# Tuning a nanobody against human growth/differentiation factor 5

The nanobody covered a largely hydrophobic patch on human growth/differentiation factor 5, made of β-strands and a neighboring loop. Every effect on binding described here came from computation rather than experiment, as did the structures.

Target sequence: APLATRQGKRPSKNLKARCSRKALHVNFKDMGWDDWIIAPLEYEAFHCEGLCEFPLRSHLEPTNHAVIQTLMNSMDPESTPPTCCVPTRLSPISILFIDSANNVVYKQYEDMVVESCGCR

Starting nanobody: EVQLVESGGGLVQPGGSLRLSCAASGFTISDYAMGWFRQAPGQEREFVALITWDGSRRDYSDSAKGRFTISRDNAKNTVYLQMNSLKPEDTGVYFCAAFRERTLTSSNEPLDYWGQGTQVTVSS

Predicted structure:
Amino acid sequence: APLATRQGKRPSKNLKARCSRKALHVNFKDMGWDDWIIAPLEYEAFHCEGLCEFPLRSHLEPTNHAVIQTLMNSMDPESTPPTCCVPTRLSPISILFIDSANNVVYKQYEDMVVESCGCR
Amino acid sequence: EVQLVESGGGLVQPGGSLRLSCAASGFTISDYAMGWFRQAPGQEREFVALITWDGSRRDYSDSAKGRFTISRDNAKNTVYLQMNSLKPEDTGVYFCAAFRERTLTSSNEPLDYWGQGTQVTVSS
Repeated sequence: APLATRQGKRPSKNLKARCSRKALHVNFKDMGWDDWIIAPLEYEAFHCEGLCEFPLRSHLEPTNHAVIQTLMNSMDPESTPPTCCVPTRLSPISILFIDSANNVVYKQYEDMVVESCGCR
Repeated sequence: EVQLVESGGGLVQPGGSLRLSCAASGFTISDYAMGWFRQAPGQEREFVALITWDGSRRDYSDSAKGRFTISRDNAKNTVYLQMNSLKPEDTGVYFCAAFRERTLTSSNEPLDYWGQGTQVTVSS
């Protein structure tokens, strides 16, 4: 069984936002890349931010390592840092663009959209 | 349900013409760049033609220039590929695709849609 089931049931009293997925809108026109990117000119990439505090909730899909580190941090913050709120699953997008030889190219780029966040 | 349905493919002799149609349902094409790609057996899908969302720009592969014309009819939610002077090397499955050019809604909608393809065979 995962160690996450052994953490206990102490509720968090921290008012700061917990690790979650937040909007991160990408606009290639604002970057000045619309002279070679045909589509999409905009997309939602998302990013992860927020606190990783004991106890780590199951939807954050923590590893056993992350559970242990988070527990150690809760016991002694001076000696053990908290885990980081990071992407746990990402997905690709495909981009239609003009290459240096002036050819229209359609290519899939991995890891362009954050699908979920977790503490690792 | 989002669909792109190609039609108009078939068997044609070299030098002949075909007009492909791609009818969209479940979304409107007005904010999308529309394109045609083709795939011969054992080869990767290759670009043929593209038309921007507003029709202001059209792009063609080197093999298609001067012979193929892409057009769109937003009122009929349809894009076309007029293929003239067909050659045996044009043989393949032709796919219609829609590429979201302008952002209207959130991250969960696909950025592109693809049809299932229509066979074009150019053979003497």

At the outset, the binder's framework and CDR2 lay against target Ile38, Leu96, Val104 and Tyr106, while CDR3 reached from target Tyr106 across to Pro40, Glu42 and Tyr43. Each mutant was built on and compared with the current lead, initially this starting design.

## 1. Thr103Tyr

Thr103 in CDR3 touched target His25 and Glu42, hydrogen-bonding to the latter's backbone. When introduced into this binder, Thr103Tyr had essentially no effect on predicted binding and was not kept. Tyrosine added target Tyr43 and Glu44 but lost the hydrogen bond, possibly an even trade.

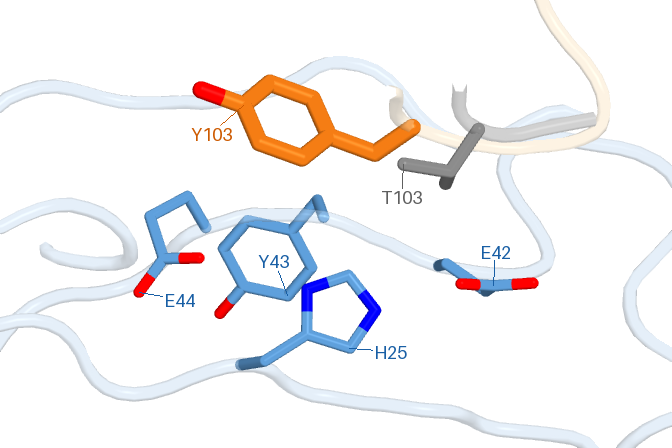
Thr103Tyr, with the old side chain gray, the new one orange, and target His25, Glu42, Tyr43 and Glu44 blue. Here and below, any dashes link polar atoms that lie close in one sampled model; the text goes by what most predictions agree on, which may be fewer bonds.

## 2. Asp112Ala

Asp112 in CDR3 hydrogen-bonded to target Tyr106. The Asp112Ala variant was predicted to bind about as strongly, so the current lead stood. Alanine hardly reached that tyrosine, suggesting the bond contributed little.

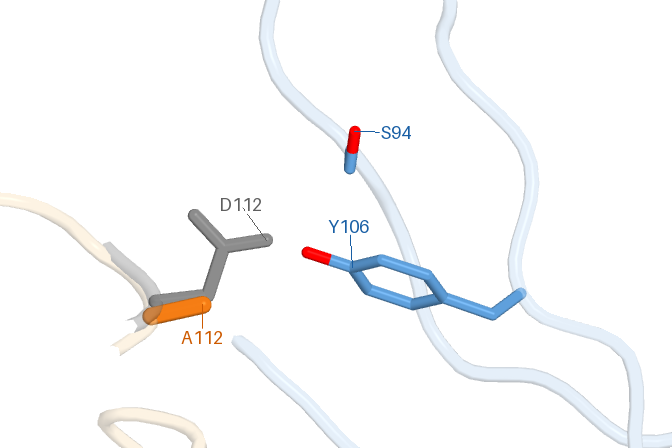
Asp112Ala beside target Ser94 and Tyr106.

## 3. Asp59Tyr/Arg100Met

Asp59 in CDR2 rested on target Val104, while Arg100 in CDR3 only grazed target Ala39, Pro40 and Leu41. Here Asp59Tyr/Arg100Met kept modelled binding steady and was set aside. Tyr59 spread across target Ile38, Ile98 and Val104, and Met100 stayed peripheral. The contacts did not explain why the extra packing brought no gain.

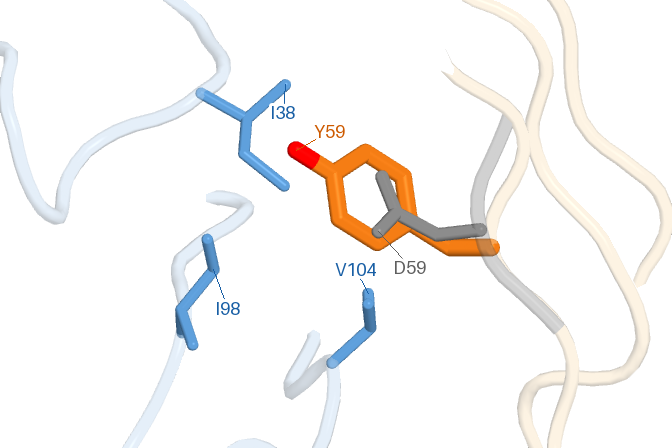
Asp59Tyr with target Ile38, Ile98 and Val104.

## 4. Glu101Gln

Glu101 in CDR3 only brushed target Ile38, Ala39 and Leu41. With Glu101Gln, predicted binding improved, and this mutant became the current lead.

Gln101 hydrogen-bonded to the backbone of target Ile38, packed against Ala39 and formed a backbone-to-backbone bond with Leu41. Its amide can donate a hydrogen bond to a carbonyl, which a charged glutamate cannot, and that likely suited this target loop.

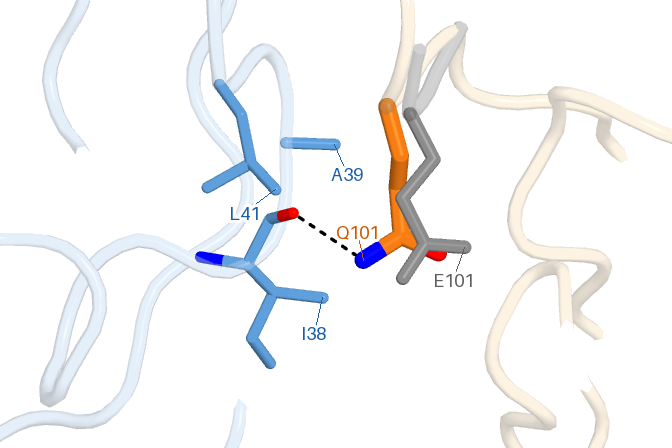
Glu101Gln with target Ile38, Ala39 and Leu41.

## 5. Gln101Ile/Asp112Trp

Gln101 held the target loop at Ile38, Ala39 and Leu41, and Asp112 bonded to target Tyr106. Introducing Gln101Ile/Asp112Trp severely impaired predicted binding, and the pair was dropped. The binder could no longer be placed reliably. Losing the amide was a plausible cause, but the bulky tryptophan could also have contributed.

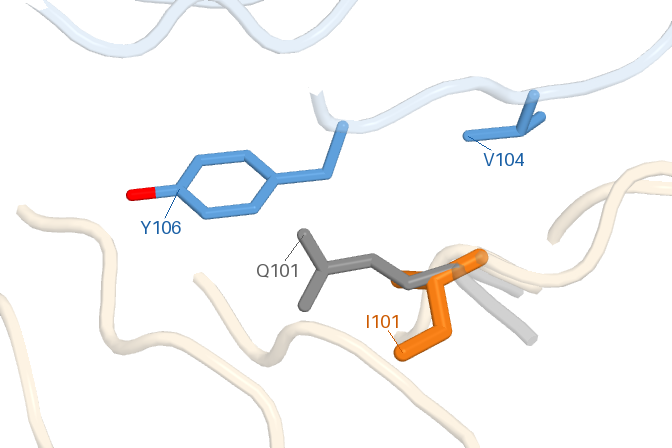
Gln101Ile, with the old binder laid onto the new pose, and target Val104 and Tyr106.

## 6. Leu111Trp/Asp112Trp

Leu111 in CDR3 sat against target Pro40 and Ile93, next to the bond from Asp112 to target Tyr106. The Leu111Trp/Asp112Trp variant was computed to bind less strongly and was discarded. Trp111 retained only target Pro40. Trp112 both bonded to and leaned on target Tyr106, while binder Trp114 lost its packing there. Two adjacent indoles may have crowded the site.

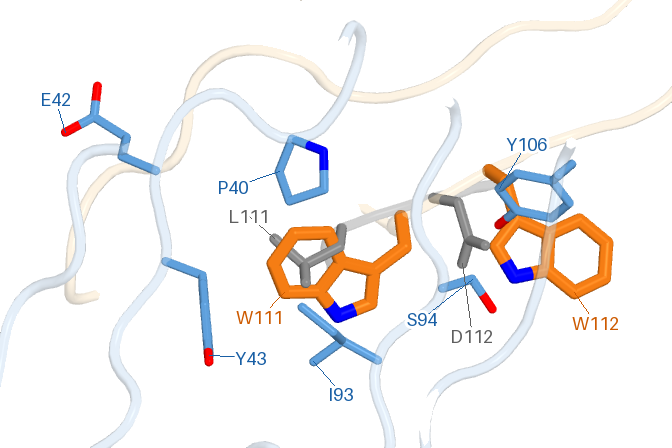
Leu111Trp/Asp112Trp among target residues including Pro40, Ile93 and Tyr106.

## 7. Phe99Met

Phe99 in CDR3 lay against target Leu96 and Tyr106. Here Phe99Met left expected binding level, and the current lead stayed. Methionine reached both partners, so a sizeable hydrophobic side chain apparently sufficed without a ring.

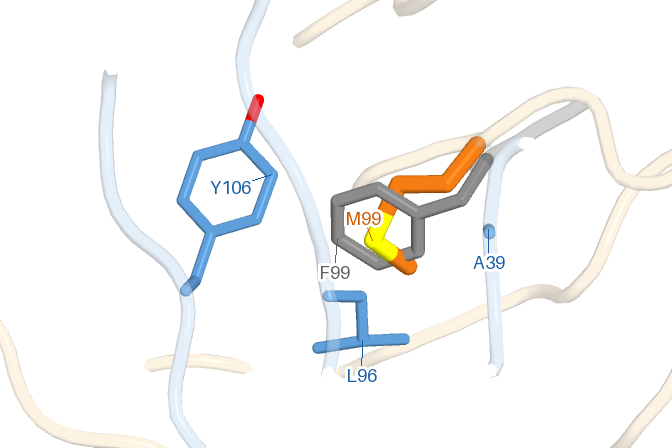
Phe99Met with target Ala39, Leu96 and Tyr106.

## 8. Asp112Met

Asp112 supplied a hydrogen bond to target Tyr106. In the case of Asp112Met, predicted binding suffered badly, so aspartate remained. Methionine packed against the tyrosine instead, and binder Leu111 lost target Pro40 and Ile93. Since alanine had been tolerated, disturbing this neighbor seemed a likelier cause than losing the bond.

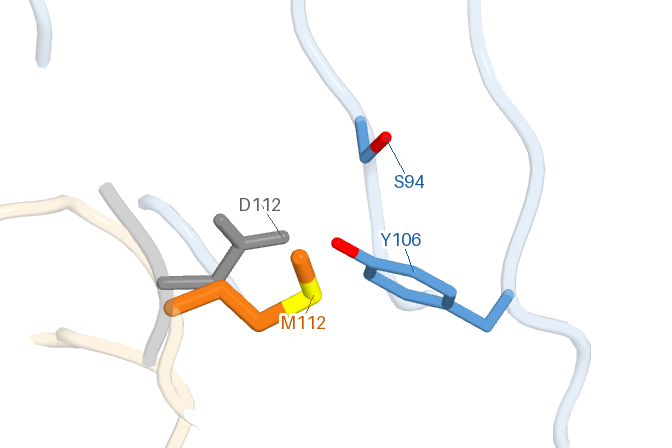
Asp112Met beside target Ser94 and Tyr106.

## 9. Leu111Asn

Leu111 bridged target Pro40 and Ile93. Once introduced, Leu111Asn probably impaired modelled binding, though this was uncertain, and it was not adopted. Asparagine merely skimmed target Ile93 and Ser94, and binder Asp59 and Trp114 also lost their packing. A polar amide was presumably a poor match for leucine's nonpolar partners.

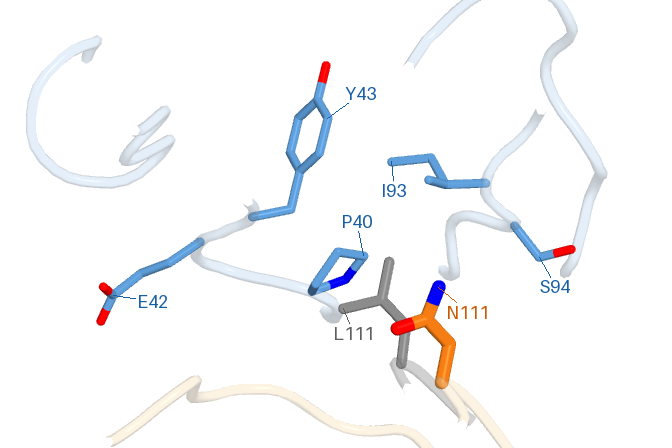
Leu111Asn among target residues including Pro40, Ile93 and Ser94.

## 10. Arg100Pro

Arg100 made only glancing contact with target Ala39, Pro40 and Leu41. The Arg100Pro variant was predicted to bind less strongly and was rejected. Proline was equally peripheral, but Gln101 lost its backbone bond to target Leu41, and Leu111 lost target Pro40. Proline's restricted backbone may have reshaped CDR3, at a cost that new contacts elsewhere did not repay.

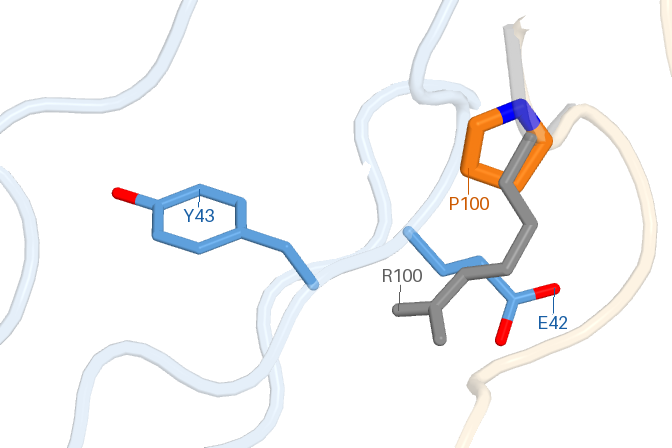
Arg100Pro with target Glu42 and Tyr43.

## 11. Thr103Lys

In the current lead, Thr103 touched target Glu42. Here Thr103Lys held computed binding steady and was not retained. Lysine met the same glutamate, but the opposite charges brought no evident benefit. Together with the tyrosine result, this suggested a permissive position.

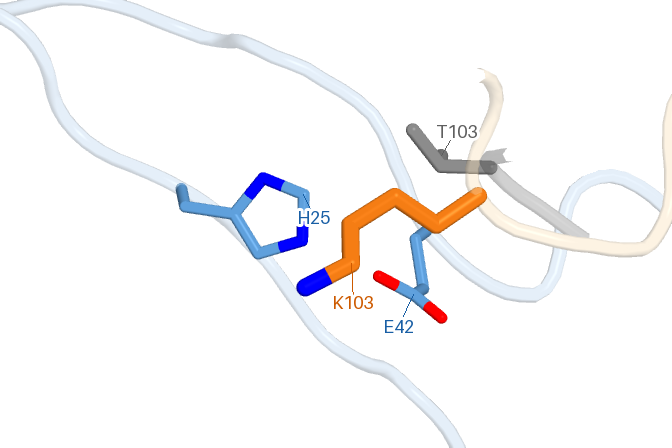
Thr103Lys with target His25 and Glu42.

## 12. Gln101Phe

Gln101 bonded to the backbone of target Ile38 and Leu41 and contacted Ala39. As for Gln101Phe, predicted binding fell sharply, and glutamine stayed. No trustworthy bound arrangement emerged. Phenylalanine is bulky and its side chain cannot donate a hydrogen bond, which fitted the idea that the target loop favored an amide.

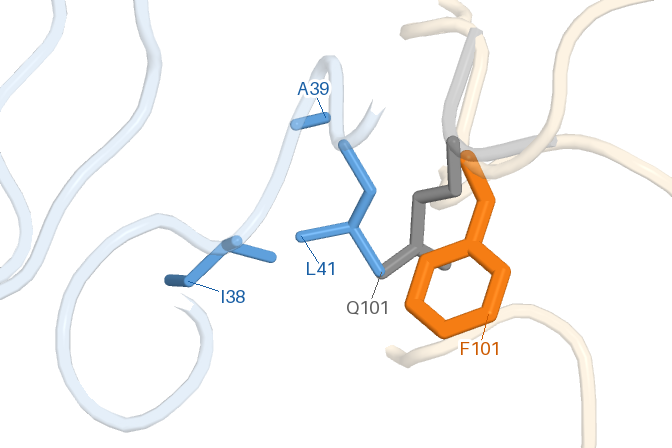
Gln101Phe with target Ile38, Ala39 and Leu41.

## 13. Phe99Val/Arg100Leu

Phe99 covered target Leu96 and Tyr106, while Arg100 skirted target Ala39, Pro40 and Leu41. When introduced together, Phe99Val/Arg100Leu weakened predicted binding, and neither was kept. Val99 touched target Ala39 and Tyr106 but missed Leu96, and Leu100 remained marginal. Valine may have been too short, although the pairing prevented blaming either substitution alone.

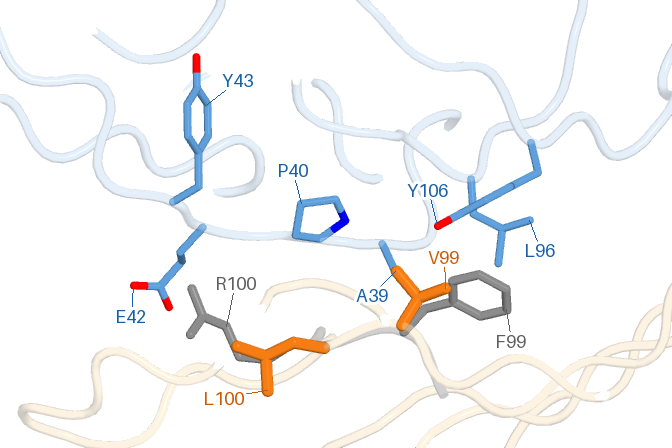
Phe99Val/Arg100Leu among target residues including Ala39, Pro40, Leu96 and Tyr106.

## 14. Asp112Ala

Asp112, still bonded to target Tyr106, was shortened again, now with Gln101 present. The Asp112Ala variant was expected to bind about as strongly, leaving the current lead unchanged. Alanine scarcely met the tyrosine, and Gln101 lost its backbone bond to target Leu41, so neither bond appeared essential.

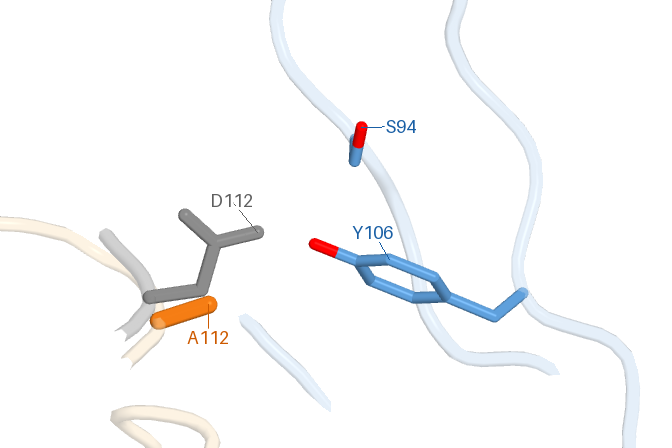
Asp112Ala with target Ser94 and Tyr106.

## 15. Asp59Tyr

Asp59 contacted only target Val104. Here Asp59Tyr raised predicted binding and joined Glu101Gln in the current lead.

The ring spanned target Ile38, Ile98 and Val104, a nonpolar cluster that likely suited it better than a carboxylate. The same contacts had brought no gain in mutant 3. Either Arg100Met masked the benefit there or the benefit depended on Gln101, and these mutants could not distinguish the two.

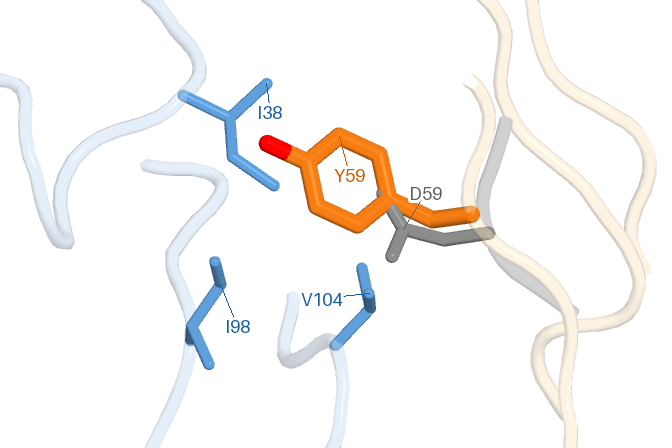
Asp59Tyr beside target Ile38, Ile98 and Val104.

## 16. Phe99Met

Phe99 still rested on target Leu96 and Tyr106. With Phe99Met in this background, modelled binding was essentially unaffected, and phenylalanine stayed. Methionine again preserved both contacts, supporting the view that hydrophobic reach mattered more than aromaticity.

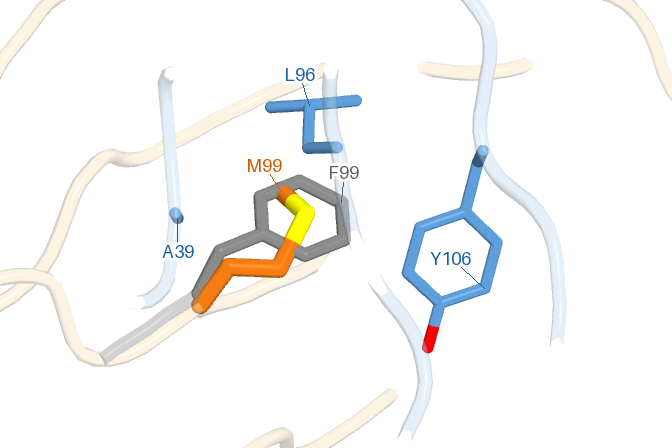
Phe99Met beside target Ala39, Leu96 and Tyr106.

## 17. Leu50Val/Arg102Tyr

Leu50 in CDR2 packed against target Ile38 and Leu96, and Arg102 in CDR3 hardly reached target Glu42. Introducing Leu50Val/Arg102Tyr slightly improved predicted binding, and both entered the current lead.

Val50 kept only target Leu96, Tyr102 settled onto target Leu41, and framework Phe37 regained target Tyr106. The added packing may have outweighed the lost contact, but neither substitution was tested alone.

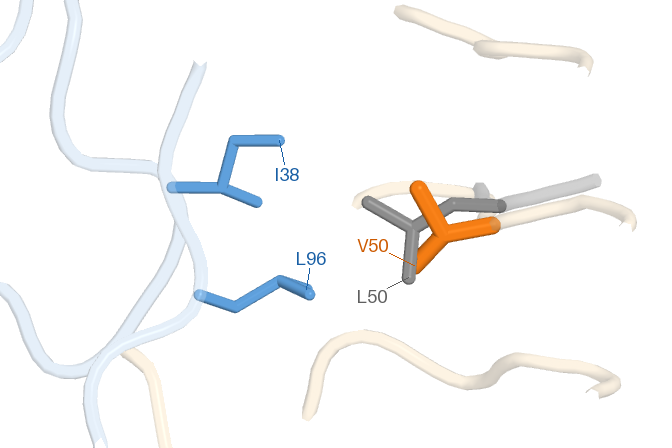
Leu50Val with target Ile38 and Leu96.

## 18. Phe99Val/Asp112Ile

Phe99 contacted target Leu96 and Tyr106, and Asp112 both bonded to and pressed against that tyrosine. The Phe99Val/Asp112Ile variant was predicted to bind far less strongly and was dropped. Without a dependable model of the complex, contacts offered no explanation. Two β-branched residues near the base of CDR3 might have distorted the loop.

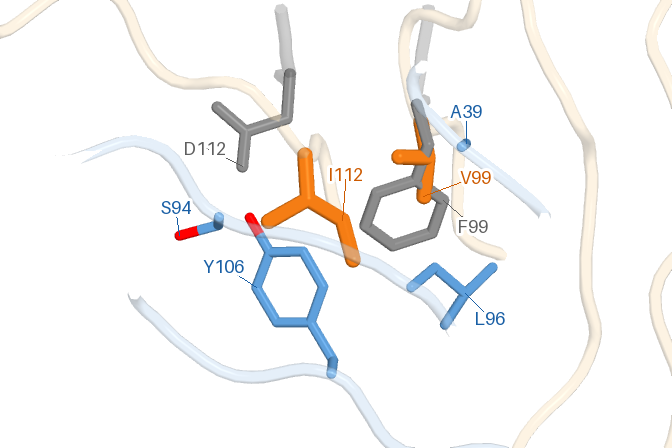
Phe99Val/Asp112Ile with target Ala39, Ser94, Leu96 and Tyr106.

## The best design and what the target favored

The best design carried Leu50Val/Asp59Tyr/Glu101Gln/Arg102Tyr. It was predicted to bind far better than the start, with moderate confidence in the modelled interface.

Final nanobody: EVQLVESGGGLVQPGGSLRLSCAASGFTISDYAMGWFRQAPGQEREFVAVITWDGSRRYYSDSAKGRFTISRDNAKNTVYLQMNSLKPEDTGVYFCAAFRQYTLTSSNEPLDYWGQGTQVTVSS

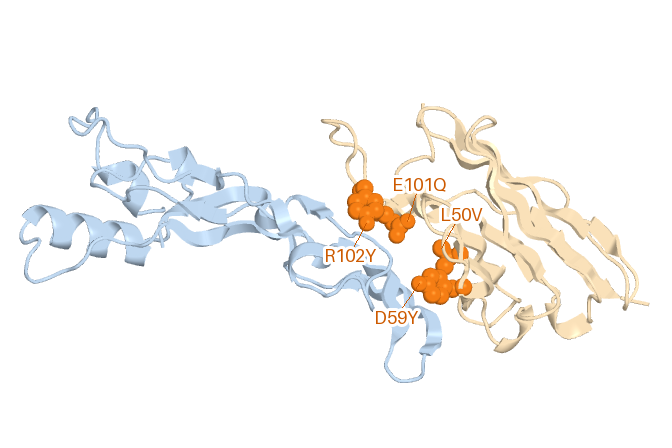
The whole final complex, with the target pale blue, the binder pale orange and the side chains that differ from the start as orange spheres.

The predictions most clearly favored two features of the binder: glutamine at 101, offering a hydrogen bond to the backbone of target Ile38, and tyrosine at 59, covering target Ile38, Ile98 and Val104. They also favored phenylalanine or methionine at binder position 99 against target Leu96 and Tyr106, and probably leucine at binder position 111 against target Pro40, Tyr43 and Ile93. Binder Val50 and Tyr102 added a little as a pair. Framework Phe37, Phe47 and Trp114 completed the packing around target Val104 and Tyr106 but were never varied.

Binder position 103 tolerated tyrosine or lysine, and 112 tolerated alanine. The predictions argued against replacing Gln101 with a hydrophobic residue, putting proline at 100, or placing a large hydrophobic side chain at 112. Valine at 99 was also suspect, though it appeared only in double mutants.